Mutating an antibody interface against ribosomal protein bS6

The surface covered by this antibody Fv, on small ribosomal subunit protein bS6 of Orientia tsutsugamushi, ran from a helix bearing two aspartates, across strands that mixed lysines with hydrophobic side chains, to an adjoining loop. All structures and binding outcomes came from computation, not measurement.

Target sequence: MRLYELVLIVRPELSSTEIDKLTDELTSIISNYEGKLVKHEYWGMRSLAYKINRNQRAHYIMLAISANNNILQKLKNKIKNNLEIIRSRFIKVKEISQTTSPILKNQSLEQTAIDVTS

Starting antibody: VH: QVQLVQSGAEVKKPGASVKVSCKASGYLSRIASINWMRQAPGQGLEWMGWITIKNGKATYADKFQGRVTFTLDTSISTAYMELSRLRSDDTAVYYCARGPVNTTPSYLDYWGQGTLVTVSS VL: DVVMTQSPLSLPVTLGQPASISCRSSQSVLWEGLLNFLHWYLQKPGQSPQLLIYLASVRFSGVPDRFSGSGSGTDFTLKISRVEAEDVGVYYCMQSLHTPPTFGQGTKLEIK

Co-folded model of the target and the binder:
Amino acid sequence: MRLYELVLIVRPELSSTEIDKLTDELTSIISNYEGKLVKHEYWGMRSLAYKINRNQRAHYIMLAISANNNILQKLKNKIKNNLEIIRSRFIKVKEISQTTSPILKNQSLEQTAIDVTS
Amino acid sequence: QVQLVQSGAEVKKPGASVKVSCKASGYLSRIASINWMRQAPGQGLEWMGWITIKNGKATYADKFQGRVTFTLDTSISTAYMELSRLRSDDTAVYYCARGPVNTTPSYLDYWGQGTLVTVSS
Amino acid sequence: DVVMTQSPLSLPVTLGQPASISCRSSQSVLWEGLLNFLHWYLQKPGQSPQLLIYLASVRFSGVPDRFSGSGSGTDFTLKISRVEAEDVGVYYCMQSLHTPPTFGQGTKLEIK
């Protein structure tokens, strides 16, 4: 098991209930395969540096998790098959920190938006 | 930001029941939980159990099993704790607090203001 | 149940001086060598508890950086680098790895 921060960037049209359902599907995979959900944060509706699938804004959710490669592959497959998730990023971390560093520091979202265009 | 607002103080006689409400006035995710604690006068904190928002599944500390019931009314974002067969040593301030995850008890990031329950004959 | 033992139980401190509170658990709260499920709360006079530090060392949002947590396994420390008047109250450690979650008995910090 290793620690990860999973950042989800989700279409702005989703309600709180729909976001929770999507998040619940992912966290169920983690717990079903003996991982652990350590921290959950909603980072808010934020502007995108570039439009992604015609979206100018998106919901940002962070999950701090303990996972092995099997769990990561199941999560990646689930995310890939979900049309509501615009982007996701797994950041391997040594320890859980106060607020997730690189993505929040670069709130312009340019790095995340560029990932779409490749 | 989640703000938890609890119902007001109550005075009860031994053998009665009390029901304390805890209303969330903010975003309360289904992957969060509501935990219940109590603090007797001049004493420390005691965890009573928790209820997960997702499915309303309650787990009780063994000490309270059979006397306490946790429920939810998600339509009004309100959790309830009912403690029955009250004894004088149940006199305490009762707190609700949010846990940010629903898979295991965790740290408690936002707390209600507390509800004093006094049990006296 | 996991017993959480705090020391000291009463901590008088002069304004502007450092303070240190110890918390020891009867069982390890280190999960799989990765995470310490040990959390610190402050209960100011007449108020409900508020989260200060979670996972042994992570400051909660809005908590001043004069508060820090350290330790692993069974031995943990909360430090206040310079005590201010608003820091008065009872400090509790809590473990959440073992069911039921349990609190320390509290450390009352007061100015003098």

Residues were numbered sequentially along each chain. The heavy chain met the acidic helix, while the light chain lay mainly over the strands and loops. Each round began from the parent, the best design up to that point.

Round 1 changed heavy-chain tyrosine 27 to glutamine, valine 101 to tyrosine and threonine 103 to tyrosine. Tyr27 had touched target Ser16 and hydrogen-bonded to Asp20, Val101 had rested on target Leu37, and Thr103 had grazed target Ser31 and Leu37. The result was a large predicted loss. No reliable pose emerged, and no single mutation could be blamed.

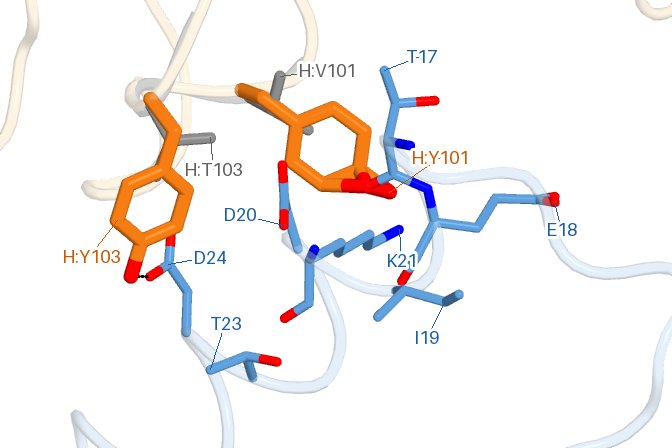
Heavy-chain valine 101 and threonine 103 to tyrosine near target Asp20, Thr23 and Asp24, with the old binder overlaid on the new pose, old side chains gray, new ones orange and target residues blue. In every panel, a dashed line is a polar contact in that particular model; some don't hold up in repeat predictions, and the text doesn't count them.

Round 2 changed heavy-chain arginine 30 to lysine. The arginine had made a backbone hydrogen bond to target Asp20 and a salt bridge with Asp24. The variant came out far behind in the prediction, with its placement uncertain. Since lysine kept the charge, arginine's reach or forked guanidinium group probably mattered.

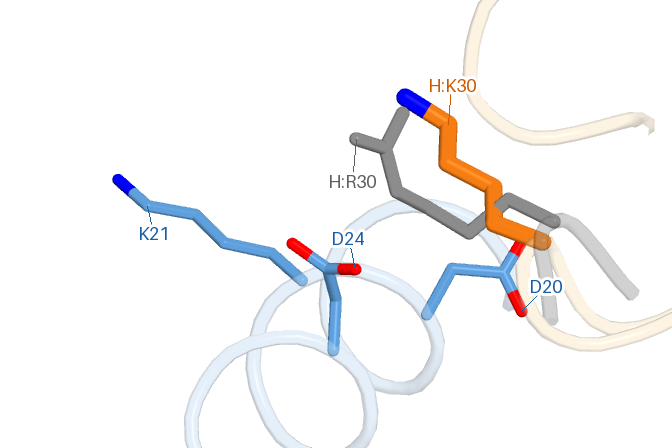
Heavy-chain arginine 30 to lysine, with target Asp20, Lys21 and Asp24.

Round 3 changed light-chain leucine 34, which lay against target Met1, to glutamate. This was predicted to be strongly deleterious. The complex could not be modelled with confidence, but a carboxylate plausibly suited this hydrophobic spot poorly.

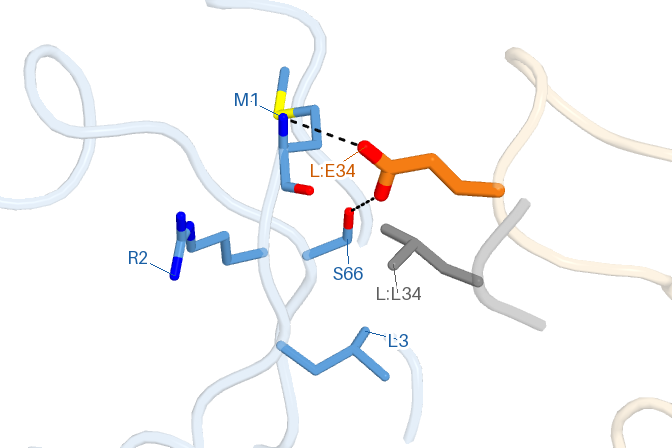
Light-chain leucine 34 to glutamate, with target Met1, Leu3 and Ser66.

Round 4 changed light-chain tryptophan 31, which touched target Lys36 and Ser66, to tyrosine. A slight predicted gain made this the new parent. Tyr31 kept only the Lys36 contact, suggesting that a smaller ring sufficed to cover the lysine's hydrocarbon stem.

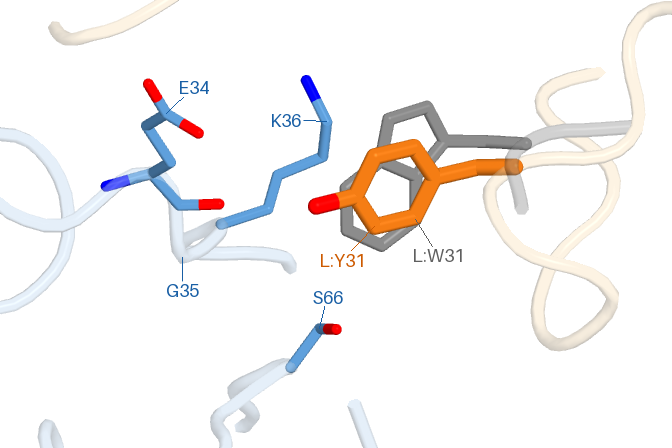
Light-chain tryptophan 31 to tyrosine, with target Lys36 and Ser66.

Round 5 changed heavy-chain leucine 28, which had no consistent target contact, to phenylalanine. The mutation was predicted to be neutral and was not kept. Phe28 only brushed target Asp20. Elsewhere, light-chain Ser61 gained hydrogen bonds to target Ser101 while light-chain Tyr54 lost its packing against target Lys39, changes that may have cancelled out.

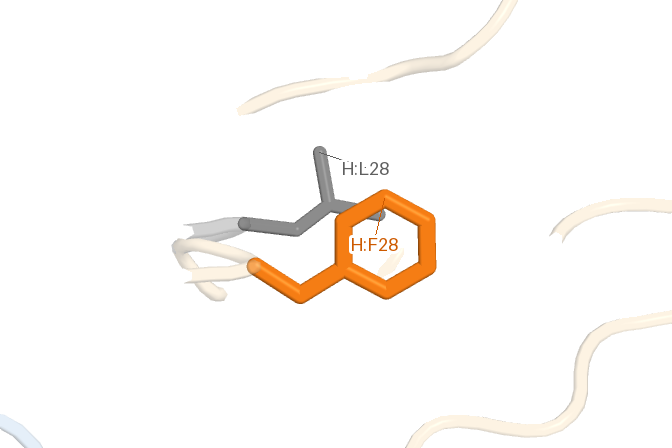
Heavy-chain leucine 28 to phenylalanine, with no target residue near enough to draw.

Round 6 changed heavy-chain valine 101 to threonine, heavy-chain proline 105 to aspartate and light-chain glutamate 32 to asparagine. In the parent, Val101 touched target Leu37 and Lys39, Pro105 had no regular partner, and Glu32 grazed target Met1. The combination came out slightly ahead in the prediction, and all three were carried forward. Asp105 formed a salt bridge with target Lys36, Thr101 stayed on target Leu37, and Asn32 remained marginal. The new charge pair was a plausible cause, although it was never tested alone.

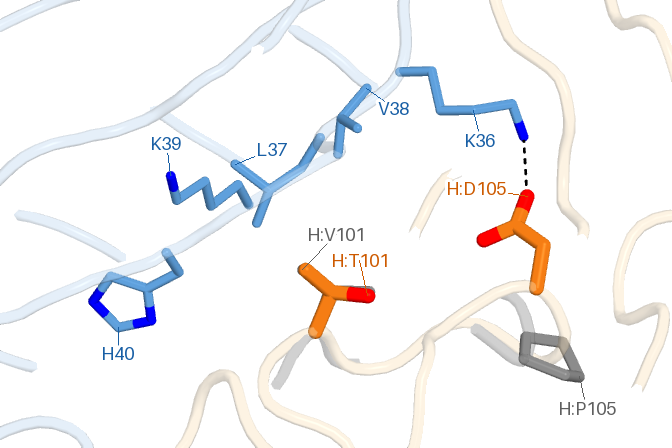
Heavy-chain valine 101 to threonine and proline 105 to aspartate, with target Lys36, Leu37 and Lys39.

Round 7 changed heavy-chain leucine 28 to phenylalanine, heavy-chain serine 29 to proline and light-chain leucine 34 to glutamate. Leu28 had lacked a stable contact, Ser29 had hydrogen-bonded to target Asp20, and Leu34 had covered target Met1 and Leu3. The variant was predicted to bind more weakly. Pro29 and heavy-chain Tyr27 now met target His40 instead of Asp20, and Glu34 kept only Leu3. Losing the serine hydroxyl may have loosened the loop, but the glutamate had already been unfavorable alone.

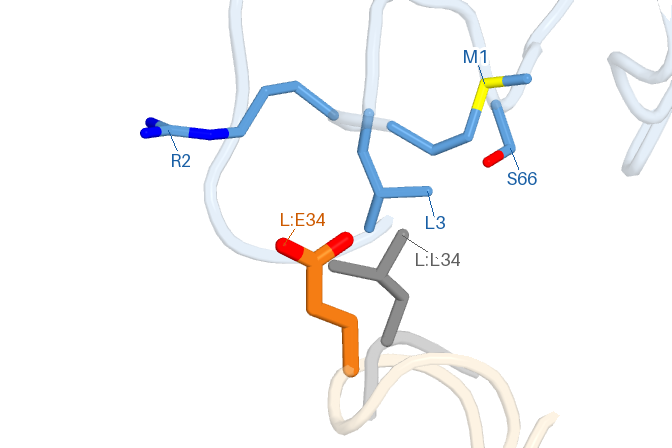
Light-chain leucine 34 to glutamate, beside target Met1, Arg2 and Leu3.

Round 8 changed heavy-chain arginine 98, which just reached target Ser118, to leucine. The mutation was predicted to be beneficial and entered the parent. Leu98 made no lasting target contact, but heavy-chain Pro100 gained a backbone hydrogen bond to target His40, and heavy-chain Tyr107 settled against target Lys39. Although some packing was lost elsewhere, the leucine may have helped indirectly by reseating CDR-H3, the third heavy-chain binding loop.

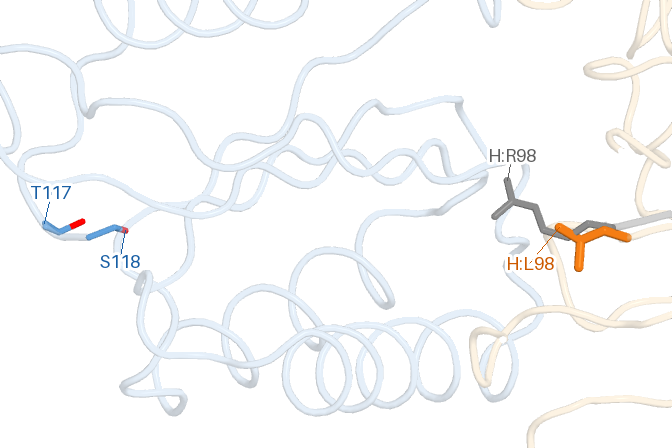
Heavy-chain arginine 98 to leucine, with target Thr117 and Ser118.

Round 9 changed heavy-chain alanine 32 to tyrosine, light-chain leucine 34 to glutamate and light-chain phenylalanine 60 to aspartate. Ala32 had made no consistent contact, Leu34 had covered target Met1 and Leu3, and Phe60 had skimmed target Gln98. A large predicted loss followed. Tyr32 reached target His40, Glu34 traded Met1 for a hydrogen bond to target Ser66, and Asp60 found no regular partner. The salt bridge between heavy-chain Arg30 and target Asp24 disappeared, which probably contributed, though the mutations' effects could not be separated.

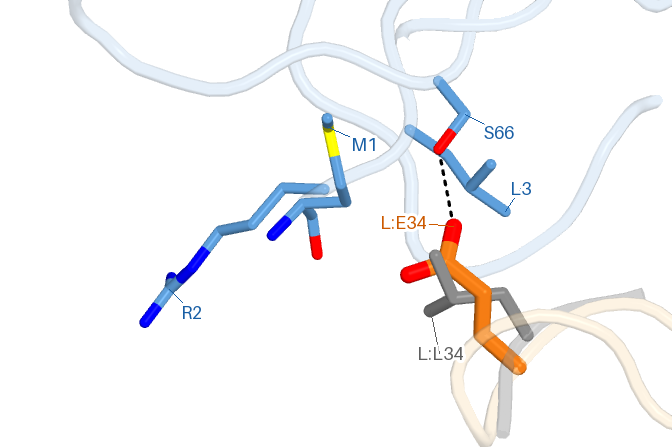
Light-chain leucine 34 to glutamate, among target Met1, Leu3 and Ser66.

Round 10 changed only light-chain phenylalanine 60, at the edge of target Gln98, to aspartate. This variant was predicted to bind much more weakly and yielded no trustworthy pose. So faint a contact did not explain the loss; perhaps the ring supported the antibody's own structure.

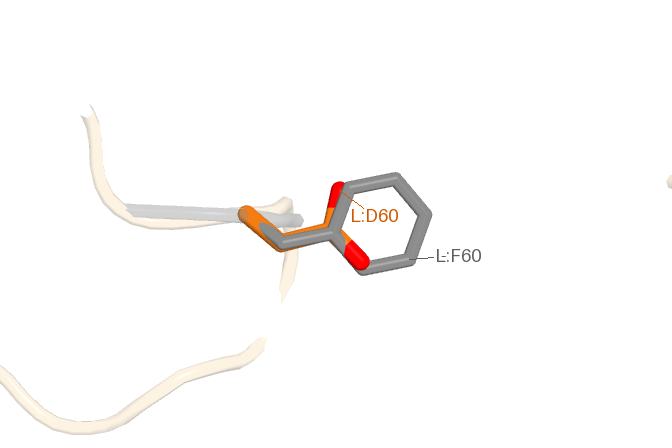
Light-chain phenylalanine 60 to aspartate, with the old binder overlaid on the new pose and no target residue near enough to draw.

Round 11 changed heavy-chain leucine 28, still without a stable target contact, to phenylalanine. On this parent, it came out far behind in the prediction. Phe28 did not engage the target either. Despite new light-chain contacts, heavy-chain Pro100 lost its bond to target His40, and heavy-chain Tyr27 and Tyr107 lost packing against target Asp20 and Lys39, respectively. The mutation may have been harmless in round 5 because that parent did not yet depend on this loop arrangement.

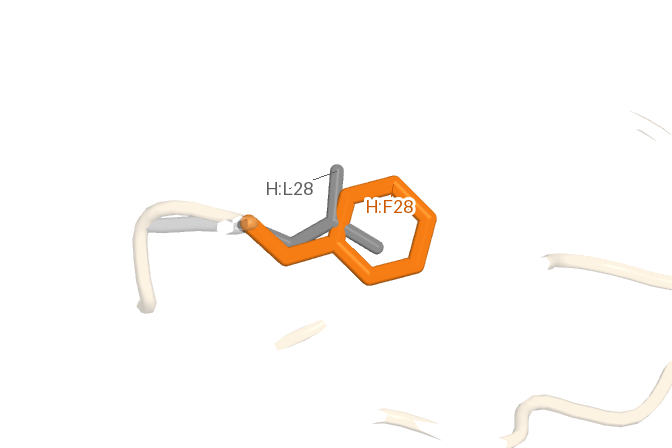
Heavy-chain leucine 28 to phenylalanine, with no target residue within drawing range.

Round 12 changed light-chain valine 58, which lightly touched target Ile96, Ser97 and Gln98, to serine. This was predicted to be deleterious. Ser58 hydrogen-bonded to the backbone of Ile96, but heavy-chain Tyr107 and light-chain Tyr54 no longer packed against target Lys39, and heavy-chain Lys54 lost a hydrogen bond to target Ser28. The new bond apparently did not repay those losses.

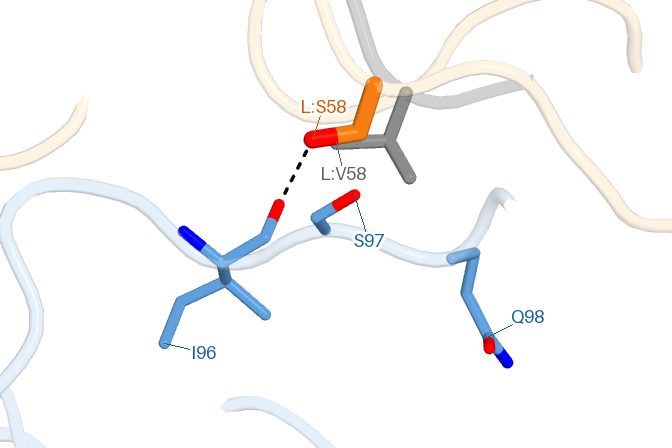
Light-chain valine 58 to serine, with target Ile96, Ser97 and Gln98.

Round 13 changed heavy-chain proline 100, whose backbone hydrogen-bonded to target His40, to serine. The outcome was a predicted loss. The bond survived, so the contacts offered no explanation, though proline's rigidity may have steadied the loop.

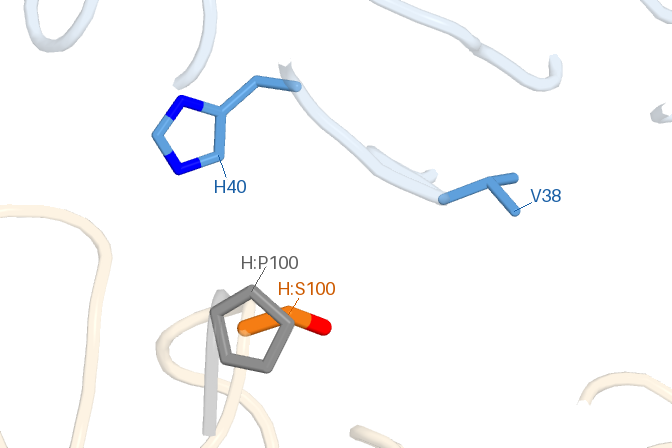
Heavy-chain proline 100 to serine, with target Val38 and His40.

Round 14 changed heavy-chain lysine 54 to histidine. The lysine had formed a salt bridge with target Asp24 and a hydrogen bond to Ser28. The variant was predicted to bind far more weakly. His54 still touched Asp24 but made neither bond, probably because histidine is shorter and mostly uncharged. Both tyrosines at target Lys39 also lost their hold on it.

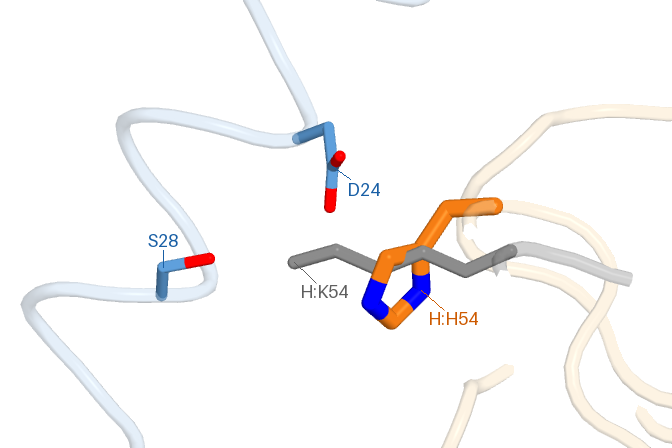
Heavy-chain lysine 54 to histidine, with target Asp24 and Ser28.

The best design was the parent established in round 8, carrying heavy-chain Leu98, Thr101 and Asp105 and light-chain Tyr31 and Asn32. It came out far ahead of the starting antibody in the prediction, with moderate confidence in its modelled interface.

Final antibody: VH: QVQLVQSGAEVKKPGASVKVSCKASGYLSRIASINWMRQAPGQGLEWMGWITIKNGKATYADKFQGRVTFTLDTSISTAYMELSRLRSDDTAVYYCALGPTNTTDSYLDYWGQGTLVTVSS VL: DVVMTQSPLSLPVTLGQPASISCRSSQSVLYNGLLNFLHWYLQKPGQSPQLLIYLASVRFSGVPDRFSGSGSGTDFTLKISRVEAEDVGVYYCMQSLHTPPTFGQGTKLEIK

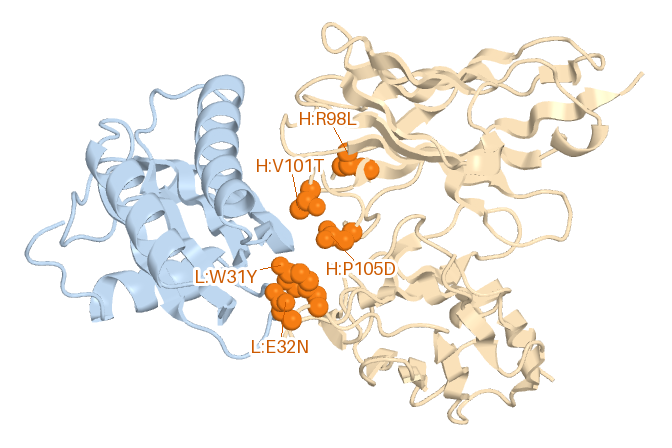
The final complex, with the target pale blue, the antibody pale orange and side chains that differ from the start as orange spheres.

Overall, the predictions favored long, positive side chains facing target Asp24, namely heavy-chain Arg30 and Lys54, with the hydroxyl-bearing heavy-chain Tyr27 and Ser29 beside target Asp20. On the strands, the favored design set aromatic rings against lysines: light-chain Tyr31 and Phe37 at target Lys36, joined by the acidic heavy-chain Asp105, and light-chain Tyr54 and heavy-chain Tyr107 at target Lys39. Hydrophobic light-chain Leu34 and Leu35 covered the patch around target Met1, Leu3 and Val38. The predictions also preferred heavy-chain Leu98 and Pro100, probably for loop shape. They disfavored acids at light-chain positions 34 and 60, serine at light-chain position 58, even seemingly mild replacements of the basic residues facing the helix and, in the final background, phenylalanine at heavy-chain position 28.